A nanobody against HypC, swap by swap

Our target is HypC, a hydrogenase expression and formation protein from Sulfolobaceae. The site spans a loop near its N-terminus, several strands, and a leucine-rich helix toward its C-terminus.

The target sequence, which may be a single domain: MEYDPYDIAHVGKIIEIQGEEARVDFNGIIRNVKISLVNAKVGDYVLVHAGYAIKVLNAEEVEEDLKNKLKSLLSD

The starting nanobody: QVQLQESGGGLVQAGGSLRLSCAASGNVLNIYINGWYRQAPGKERELVASIFLYRYTNYADSVKGRFTISRDNAKNTVYLQMNSLKPEDTAVYYCAAFTSDVSISSGLDGELHPYWGQGTQVTVSS

Predicted structure:
């Protein structure tokens, strides 16, 4: 699998907010992320690029997308 | 790449309990789905339990109320607590992790990439 470093991002869950920074959980790896670009709350899932949260995600839509992808993967 | 290592299988009497563990290593940041699957001789592999986005759990009907999937974020380890075991739970249990590529232009746009453990035998005697 090749990555495009100019487009790489990660999804994480905000577990704590301290001013304009947040602790974000990436599957057990916790990092400080700047949230000055979004209106986010503890418990939100965010798209993170270059140390910044750039989008607040709708968790139910993300879960449904993942379920559909998994169903497609396993039905081949 | 992701490497998965199961442990905790074995022989147990009906009514007993086991806890399976699945430790993940390697590039774990993009794992958005973890699962436990099982396969008994002569049967197809079936989902036992899964967890999505570190939060949303699903269970096969045959194990609801008896099995619990959980994870320890600090150890990057997923567990399957198996209580009230029955002979029909006898199978090889596989942990699975599914990664997705994420991009700023499209979010979770990539296909899932599967990783499987080697399997651990669970045998429930009557």
């Amino acid at each position: 699998m090749e990555y495009d470093p100019y487009d790489i991002a990660h999804v994480g869950k905000i577990i704590e907010i301290q001013g304009e920074e947040a602790r974000v959980d990436f599957n057990g790896i916790i990092r400080n992320v700047k949230i000055s670009l979004v209106n986010a709350k503890v418990g939100d899932y965010v798209l993170v690029h270059a140390g910044y949260a750039i989008k607040v995600l709708n968790a139910e839509e993300v879960e449904e997308d993942l379920k559909n992808k998994l169903k497609s993967l396993l039905s081949d | 790449q992701v490497q998965l290592q199961e442990s905790g299988g074995g022989l147990v009497q009906a009514g007993g309990s086991l806890r399976l563990s699945c430790a993940a290593s390697g590039n774990v940041l993009n794992i958005y789905i973890n699962g436990w699957y099982r396969q008994a001789p002569g049967k197809e592999r079936e989902l036992v339990a899964s967890i999505f986005l570190y939060r949303y759990t699903n269970y096969a009907d045959s194990v609801k109320g008896r099995f619990t999937i959980s994870r320890d974020n600090a150890k990057n380890t997923v567990y399957l607590q198996m209580n009230s075991l029955k002979p029909e739970d006898t199978a090889v249990y596989y942990c699975a992790a599914f990664t997705s590529d994420v991009s700023i232009s499209s979010g979770l746009d990539g296909e899932l990439h599967p990783y499987w453990g080697q399997g651990t035998q669970v045998t429930v005697s009557s």

Numbering runs sequentially along each chain, with no antibody scheme. Every structure here is computed, and every change in binding is a prediction, with nothing measured. Each mutant is built on the running best and compared with it.

We begin in the binder's CDR2 with L53V and Y54N. L53 lies against target Y45, V62 and L66, its backbone hydrogen-bonding to Y45, while Y54 touches target N27 and bonds to its backbone. We'd expect this mutant to bind more weakly than the starting design. It has no reliable pose, meaning its contacts can't be read. Both side chains shrink, which may leave gaps.

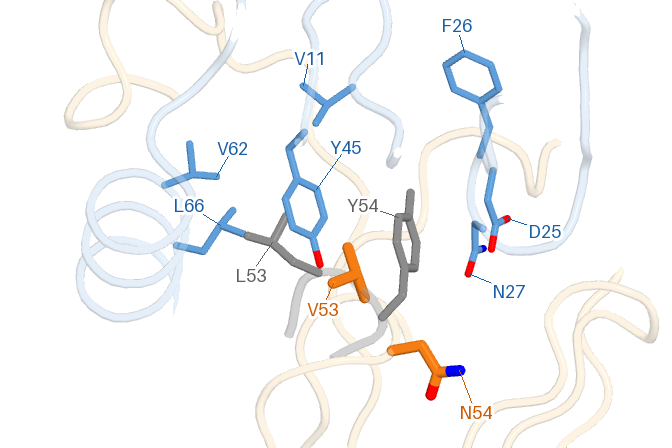
L53V and Y54N laid onto the earlier pose near target N27, Y45, V62 and L66, with old side chains gray, new ones orange and target residues blue. Dashes in these pictures mark polar contacts in a single prediction; some don't hold up in repeat predictions, and the text doesn't count them.

Next is V28I in CDR1, where the valine rests on target I29 and makes a backbone hydrogen bond to target N27. The predicted effect is an improvement, so I28 joins the running best. It still rests on I29, though the bond drops out. Its extra carbon plausibly covers that nonpolar neighbor better.

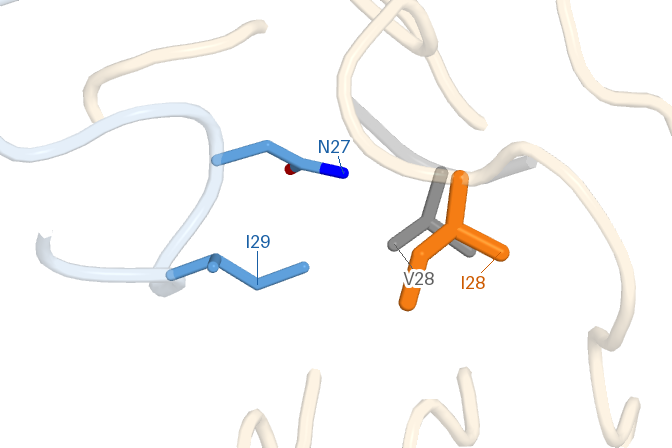
V28I beside target N27 and I29.

Now take F52M with Y54N. F52 leans on E63, L66 and K67 of the target helix, and Y54 now lies against target Y45. In the model, this binder badly underperforms the running best. No dependable pose emerges, and we can't separate the effects of removing the two rings.

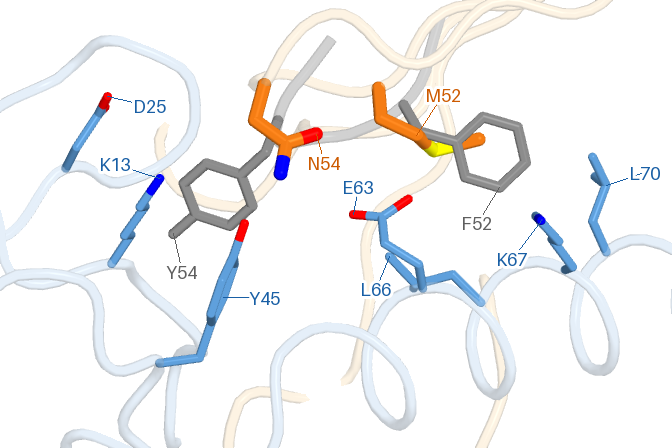
F52M and Y54N laid onto the earlier pose near target Y45, E63, L66 and K67.

Another mutant combines F52G and Y54W, at those same contacts, with S103L and G110W in CDR3. S103 sits against target D7, and G110 grazes target K69. Versus the running best, it is probably a much weaker binder. Its placement is uncertain. Glycine may leave a hole while the bulkier residues crowd their neighbors.

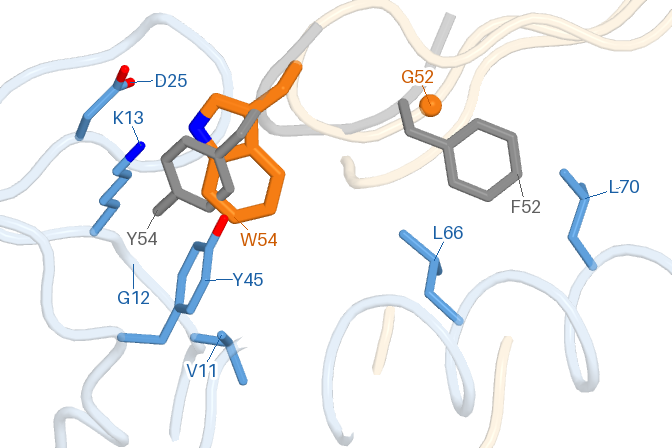
Y54W and F52G near target V11, Y45, L66 and L70.

Consider L29A alone, at a CDR1 leucine nestled against target F26 and I29. We'd expect weaker binding than the running best's. The model can't settle on a pose. In this version of the binder, the leucine's nonpolar contact seems to supply something that a methyl group can't.

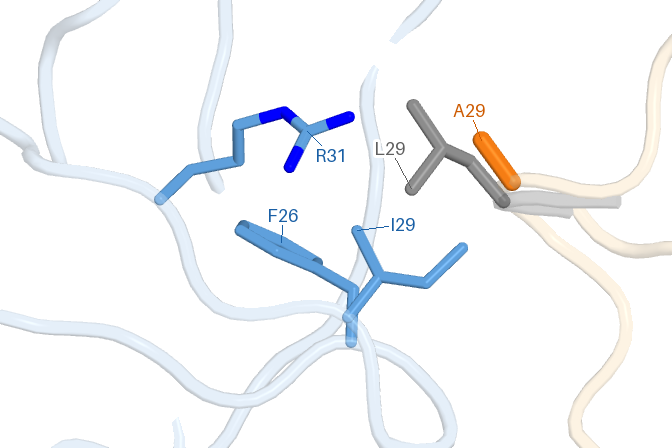
L29A laid onto the earlier pose near target F26 and I29.

We turn to F52D, Y54F, D101L and I104L. F52 and Y54 meet the target helix and Y45 as before, and D101 has no lasting contact. I104 pairs backbones with target D7 and rests on target H49 and I54. The prediction is a probable impairment, with no trustworthy pose. Placing aspartate near the acidic target E63 is one possible cause.

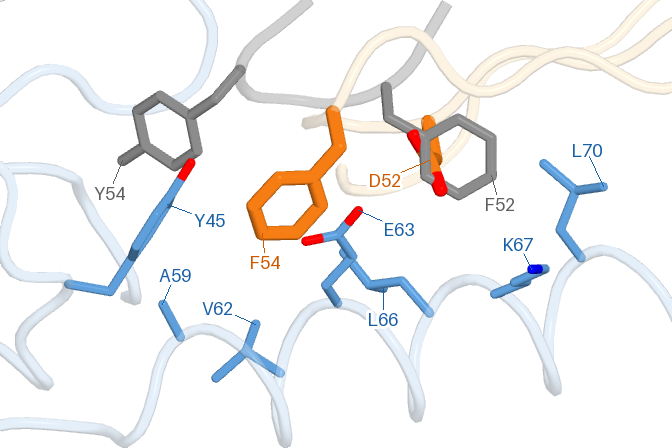
Y54F and F52D near target Y45, E63, L66 and K67.

Then come L29G, I33M, L53Y and S103Y. On the target, L29 contacts F26 and I29, I33 contacts L66 and L70, L53 brushes V11, E63 and L66, and S103 meets D7. This binder is computed to fall far short of the running best. Its pose is unresolved, and with all three CDRs altered, the cause is too.

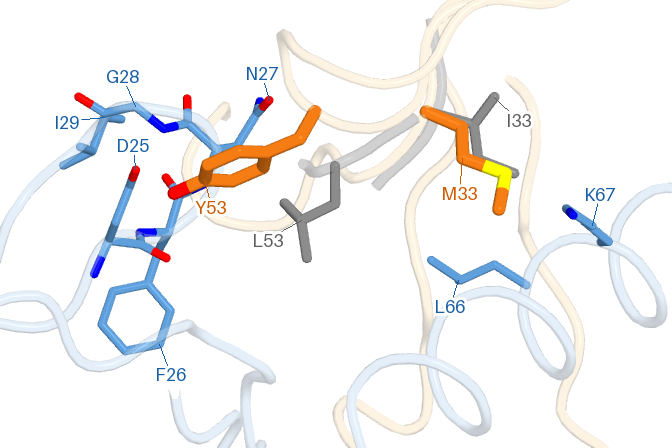
L53Y and I33M laid onto the earlier pose near target F26, N27, L66 and K67.

F52M returns alongside L112F. F52 lies on target E63, L66 and K67, and the CDR3 leucine on target K69 and L70. Versus the running best, this is probably a far weaker binder, without a convincing pose. A rigid ring may fit poorly at 112, but F52M appears in both this setback and an earlier one.

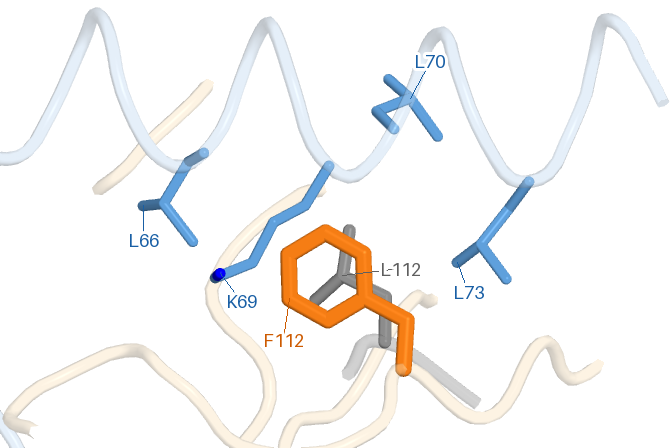
L112F beside target L66, K69, L70 and L73.

L112E changes only that leucine, the one against target K69 and L70. We'd expect binding to be much weaker than the running best's. No firm pose results. Glutamate might in principle pair with the lysine, but this spot apparently favors nonpolar packing against L70 and the lysine's carbon chain.

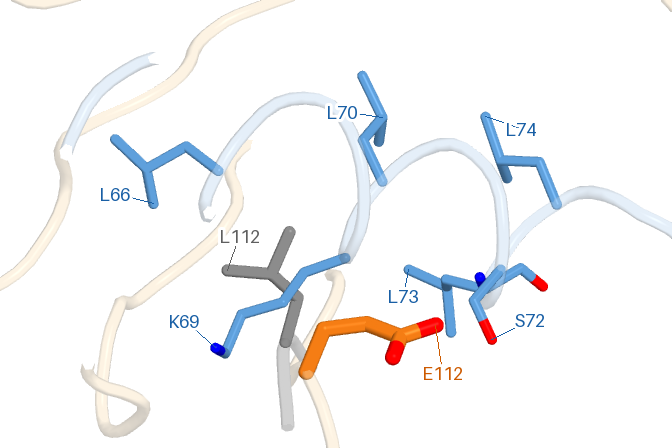
L112E laid onto the earlier pose near target K69, L70 and L73.

Staying in CDR3, we try D101I and V102I. D101 has no steady partner, while V102 touches target A9 and pairs backbones with it. The model indicates a probable improvement, and both swaps carry forward. I101 reaches target Y3 and I8, and I102 keeps the pairing while adding target L47. Binder L53 and I104 also pick up target V11 and A9, respectively. Added nonpolar contact around the backbone pairing likely helps, though neither swap is isolated.

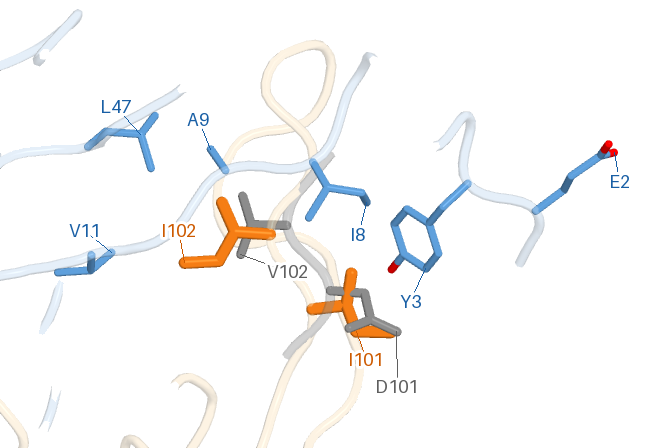
V102I and D101I among target Y3, I8, A9 and L47.

Now for L53A and P114R. L53 rests on target V11 and Y45, with backbone bonds to Y45 and E63, and P114 in CDR3 rests on target L73. This binder is predicted to trail the running best by a wide margin. It has no clear pose. Either swap could cost nonpolar contact, one by shrinking and the other by introducing charge.

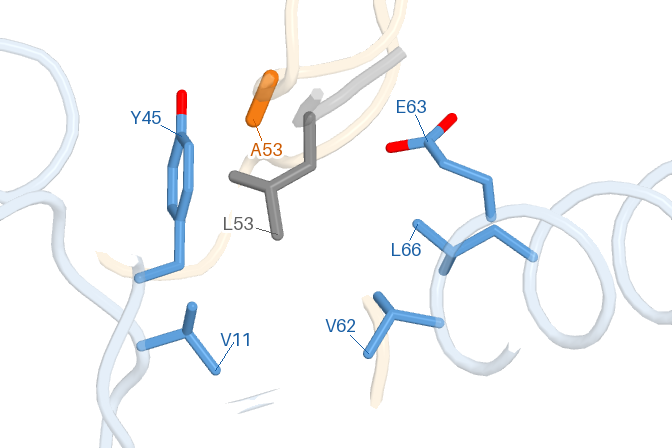
L53A laid onto the earlier pose near target V11, Y45, V62 and L66.

Next we pair I31G with S103F. The backbone of I31, in CDR1, bonds to target N27, while S103 touches target Y3 and hydrogen-bonds to D7. Versus the running best, the mutant probably binds far more weakly, and its pose is indeterminate. Glycine may loosen CDR1, and phenylalanine can't replace serine's hydroxyl.

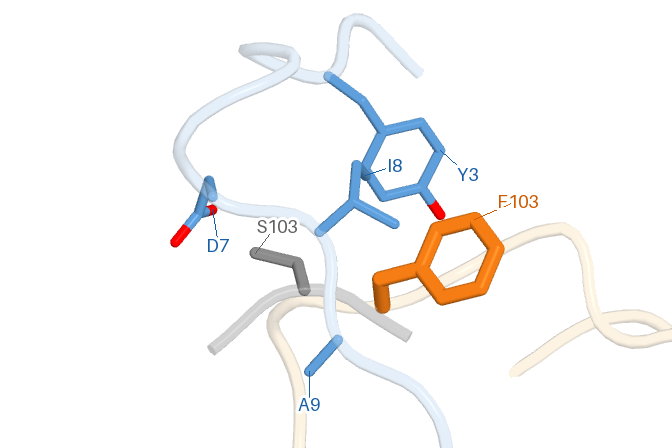
S103F laid onto the earlier pose near target Y3 and D7.

I31N revisits the residue bonded to target N27, together with Y56W, at a CDR2 tyrosine lying on target E63. We'd expect much weaker binding than the running best's. There is no credible pose to inspect. The isoleucine may help shape its loop, or tryptophan may be too large.

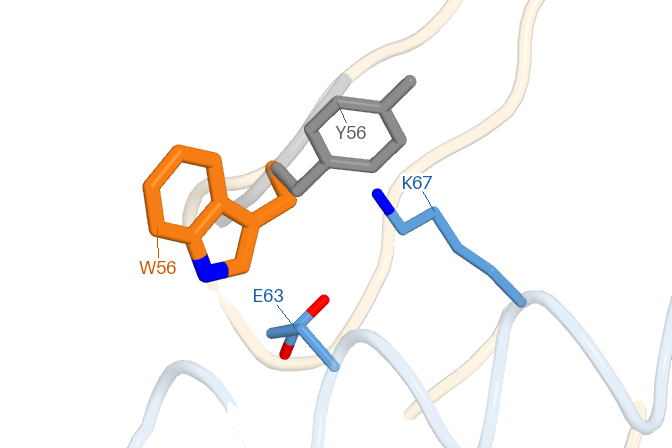
Y56W laid onto the earlier pose near target E63 and K67.

Take L29M, where the leucine now contacts target H10, F26 and I29. The computed outcome is an improvement, and M29 enters the running best. It keeps those contacts and adds a backbone hydrogen bond to target N27. The flexible side chain may let the loop settle more comfortably.

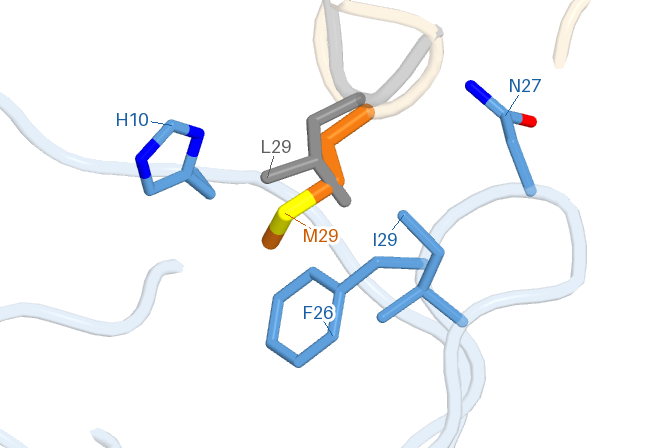
L29M among target H10, F26, N27 and I29.

Here are N30S, F52T, Y54M and G110S together. N30 hydrogen-bonds to target H10, F52 leans on target E63, L66 and K67, and G110 skims target K69. Y54 now covers target Y45, A59, V62 and E63, with a backbone bond to E63. In the model, this binder outperforms the running best and replaces it. T52 hydrogen-bonds to E63 while still touching L66, and M54 covers Y45, A59 and V62. S30 and S110 make only glancing contact. So neither CDR2 ring is indispensable. Threonine's mix of hydroxyl and methyl may suit the helix, though the credit belongs to the group.

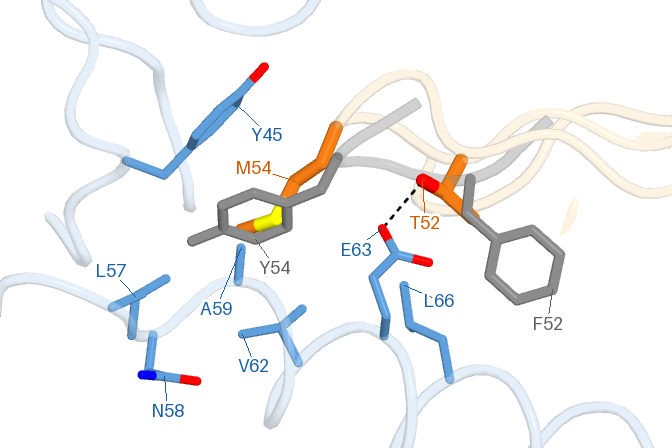
Y54M and F52T near target Y45, A59, V62, E63 and L66.

We move to Y56T, I102N, I104M and S106L. Y56 lies on target E63, and S106 brushes target D7. I102 pairs backbones with target A9 and touches L47, while I104 pairs with D7 and touches A9 and H49. Versus the running best, this is probably the weaker binder. T56 gains a bond to E63 and L106 reaches H49, but N102 and M104 hardly meet the target. Both backbone pairings vanish, as do the bonds from binder S103 and S105 to D7. Isoleucine favors extended backbones, so losing both may unseat this stretch.

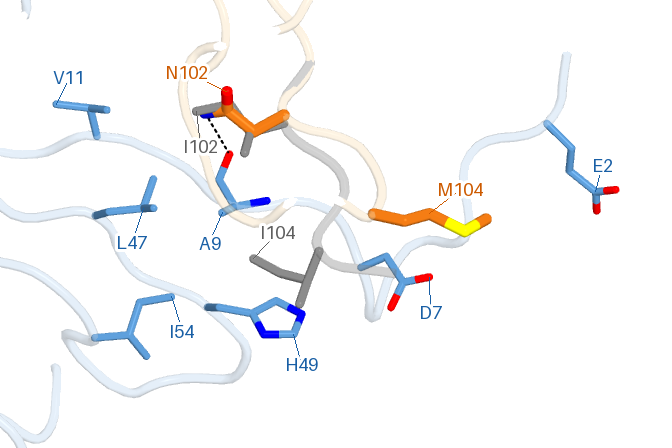
I104M and I102N near target D7, A9, L47 and H49.

Consider Y32A with S106R. Y32, in CDR1, sits against target V11 and L66, and S106 just reaches target D7. We'd expect stronger binding than the running best's, so both swaps stay. A32 retains only L66, and R106 grazes target Y3. Elsewhere, binder L53 regains target Y45, F98 reaches target L74, and S110 bonds to target K69. Removing the ring may allow a closer seating, but the swapped residues' own contacts don't explain the gain.

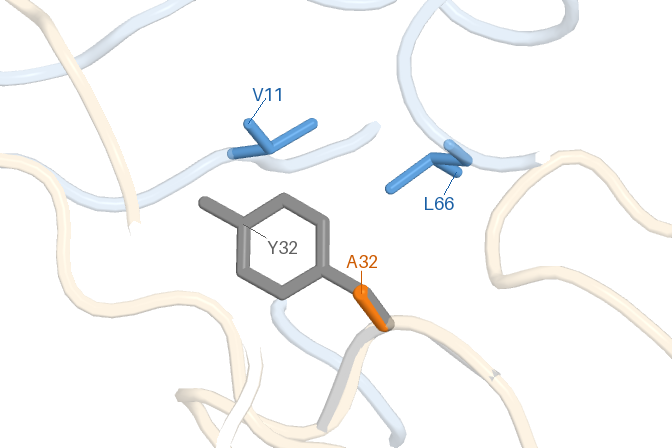
Y32A beside target V11 and L66.

Now take M29A, S100L, I101M and D109R. M29 contacts target H10, F26 and I29, S100 has no regular partner, I101 touches target Y3, and D109 forms a salt bridge with target K69. The prediction is a probable improvement, and all these swaps are kept. L100 settles on target L66 and K69, M101 touches Y3 and I8, and binder H113 gains Y3. A29 only brushes its neighbors, and R109 loses the bridge. New CDR3 packing may outweigh those losses. Since alanine at 29 hurt the earlier prediction on its own, it may merely be tolerated here.

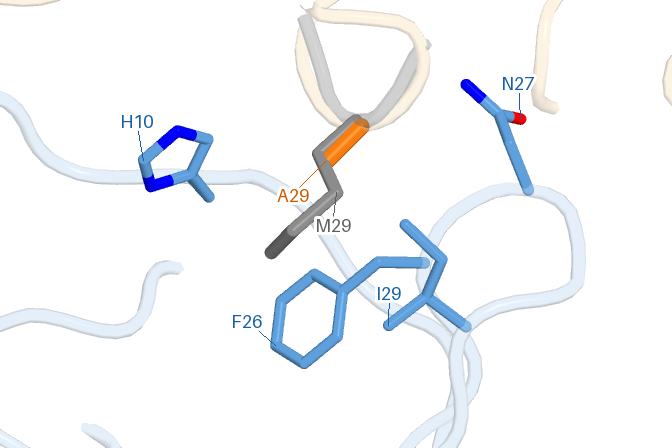
M29A near target H10, F26, N27 and I29.

That mutant is the overall best, predicted to bind far better than the start and with a confidently modelled interface. It carries V28I, L29A, N30S, Y32A, F52T, Y54M, S100L, D101M, V102I, S106R, D109R and G110S.

Its sequence: QVQLQESGGGLVQAGGSLRLSCAASGNIASIAINGWYRQAPGKERELVASITLMRYTNYADSVKGRFTISRDNAKNTVYLQMNSLKPEDTAVYYCAAFTLMISISRGLRSELHPYWGQGTQVTVSS

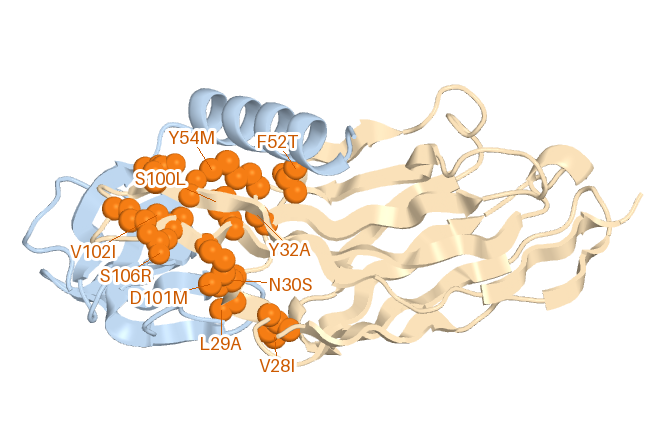
The final complex, with the target pale blue, the binder pale orange and side chains that differ from the start as orange spheres.

So what does HypC want? The predictions favor a CDR3 that pairs backbones with target D7 and A9, using branched nonpolar residues at 102 and 104, with serines at 103 and 105 bonding to D7. They favor a nonpolar residue at 101 for target Y3 and I8, and nonpolar cover for the helix's L66, L70, L73 and L74 from binder I33, Y37, F98, L100, L112 and P114. In CDR2, the favored combination is threonine at 52 for target E63, with leucine at 53 and methionine at 54 around target Y45. In CDR1, it is isoleucine at 28 against target I29, with I31 preserved.

The clearest thing to avoid is an acidic residue at 112. The predictions also lean against bulk at 103, replacing L53 or I31, and exchanging the isoleucines at 102 and 104 together, though those warnings come only from mutants with several swaps.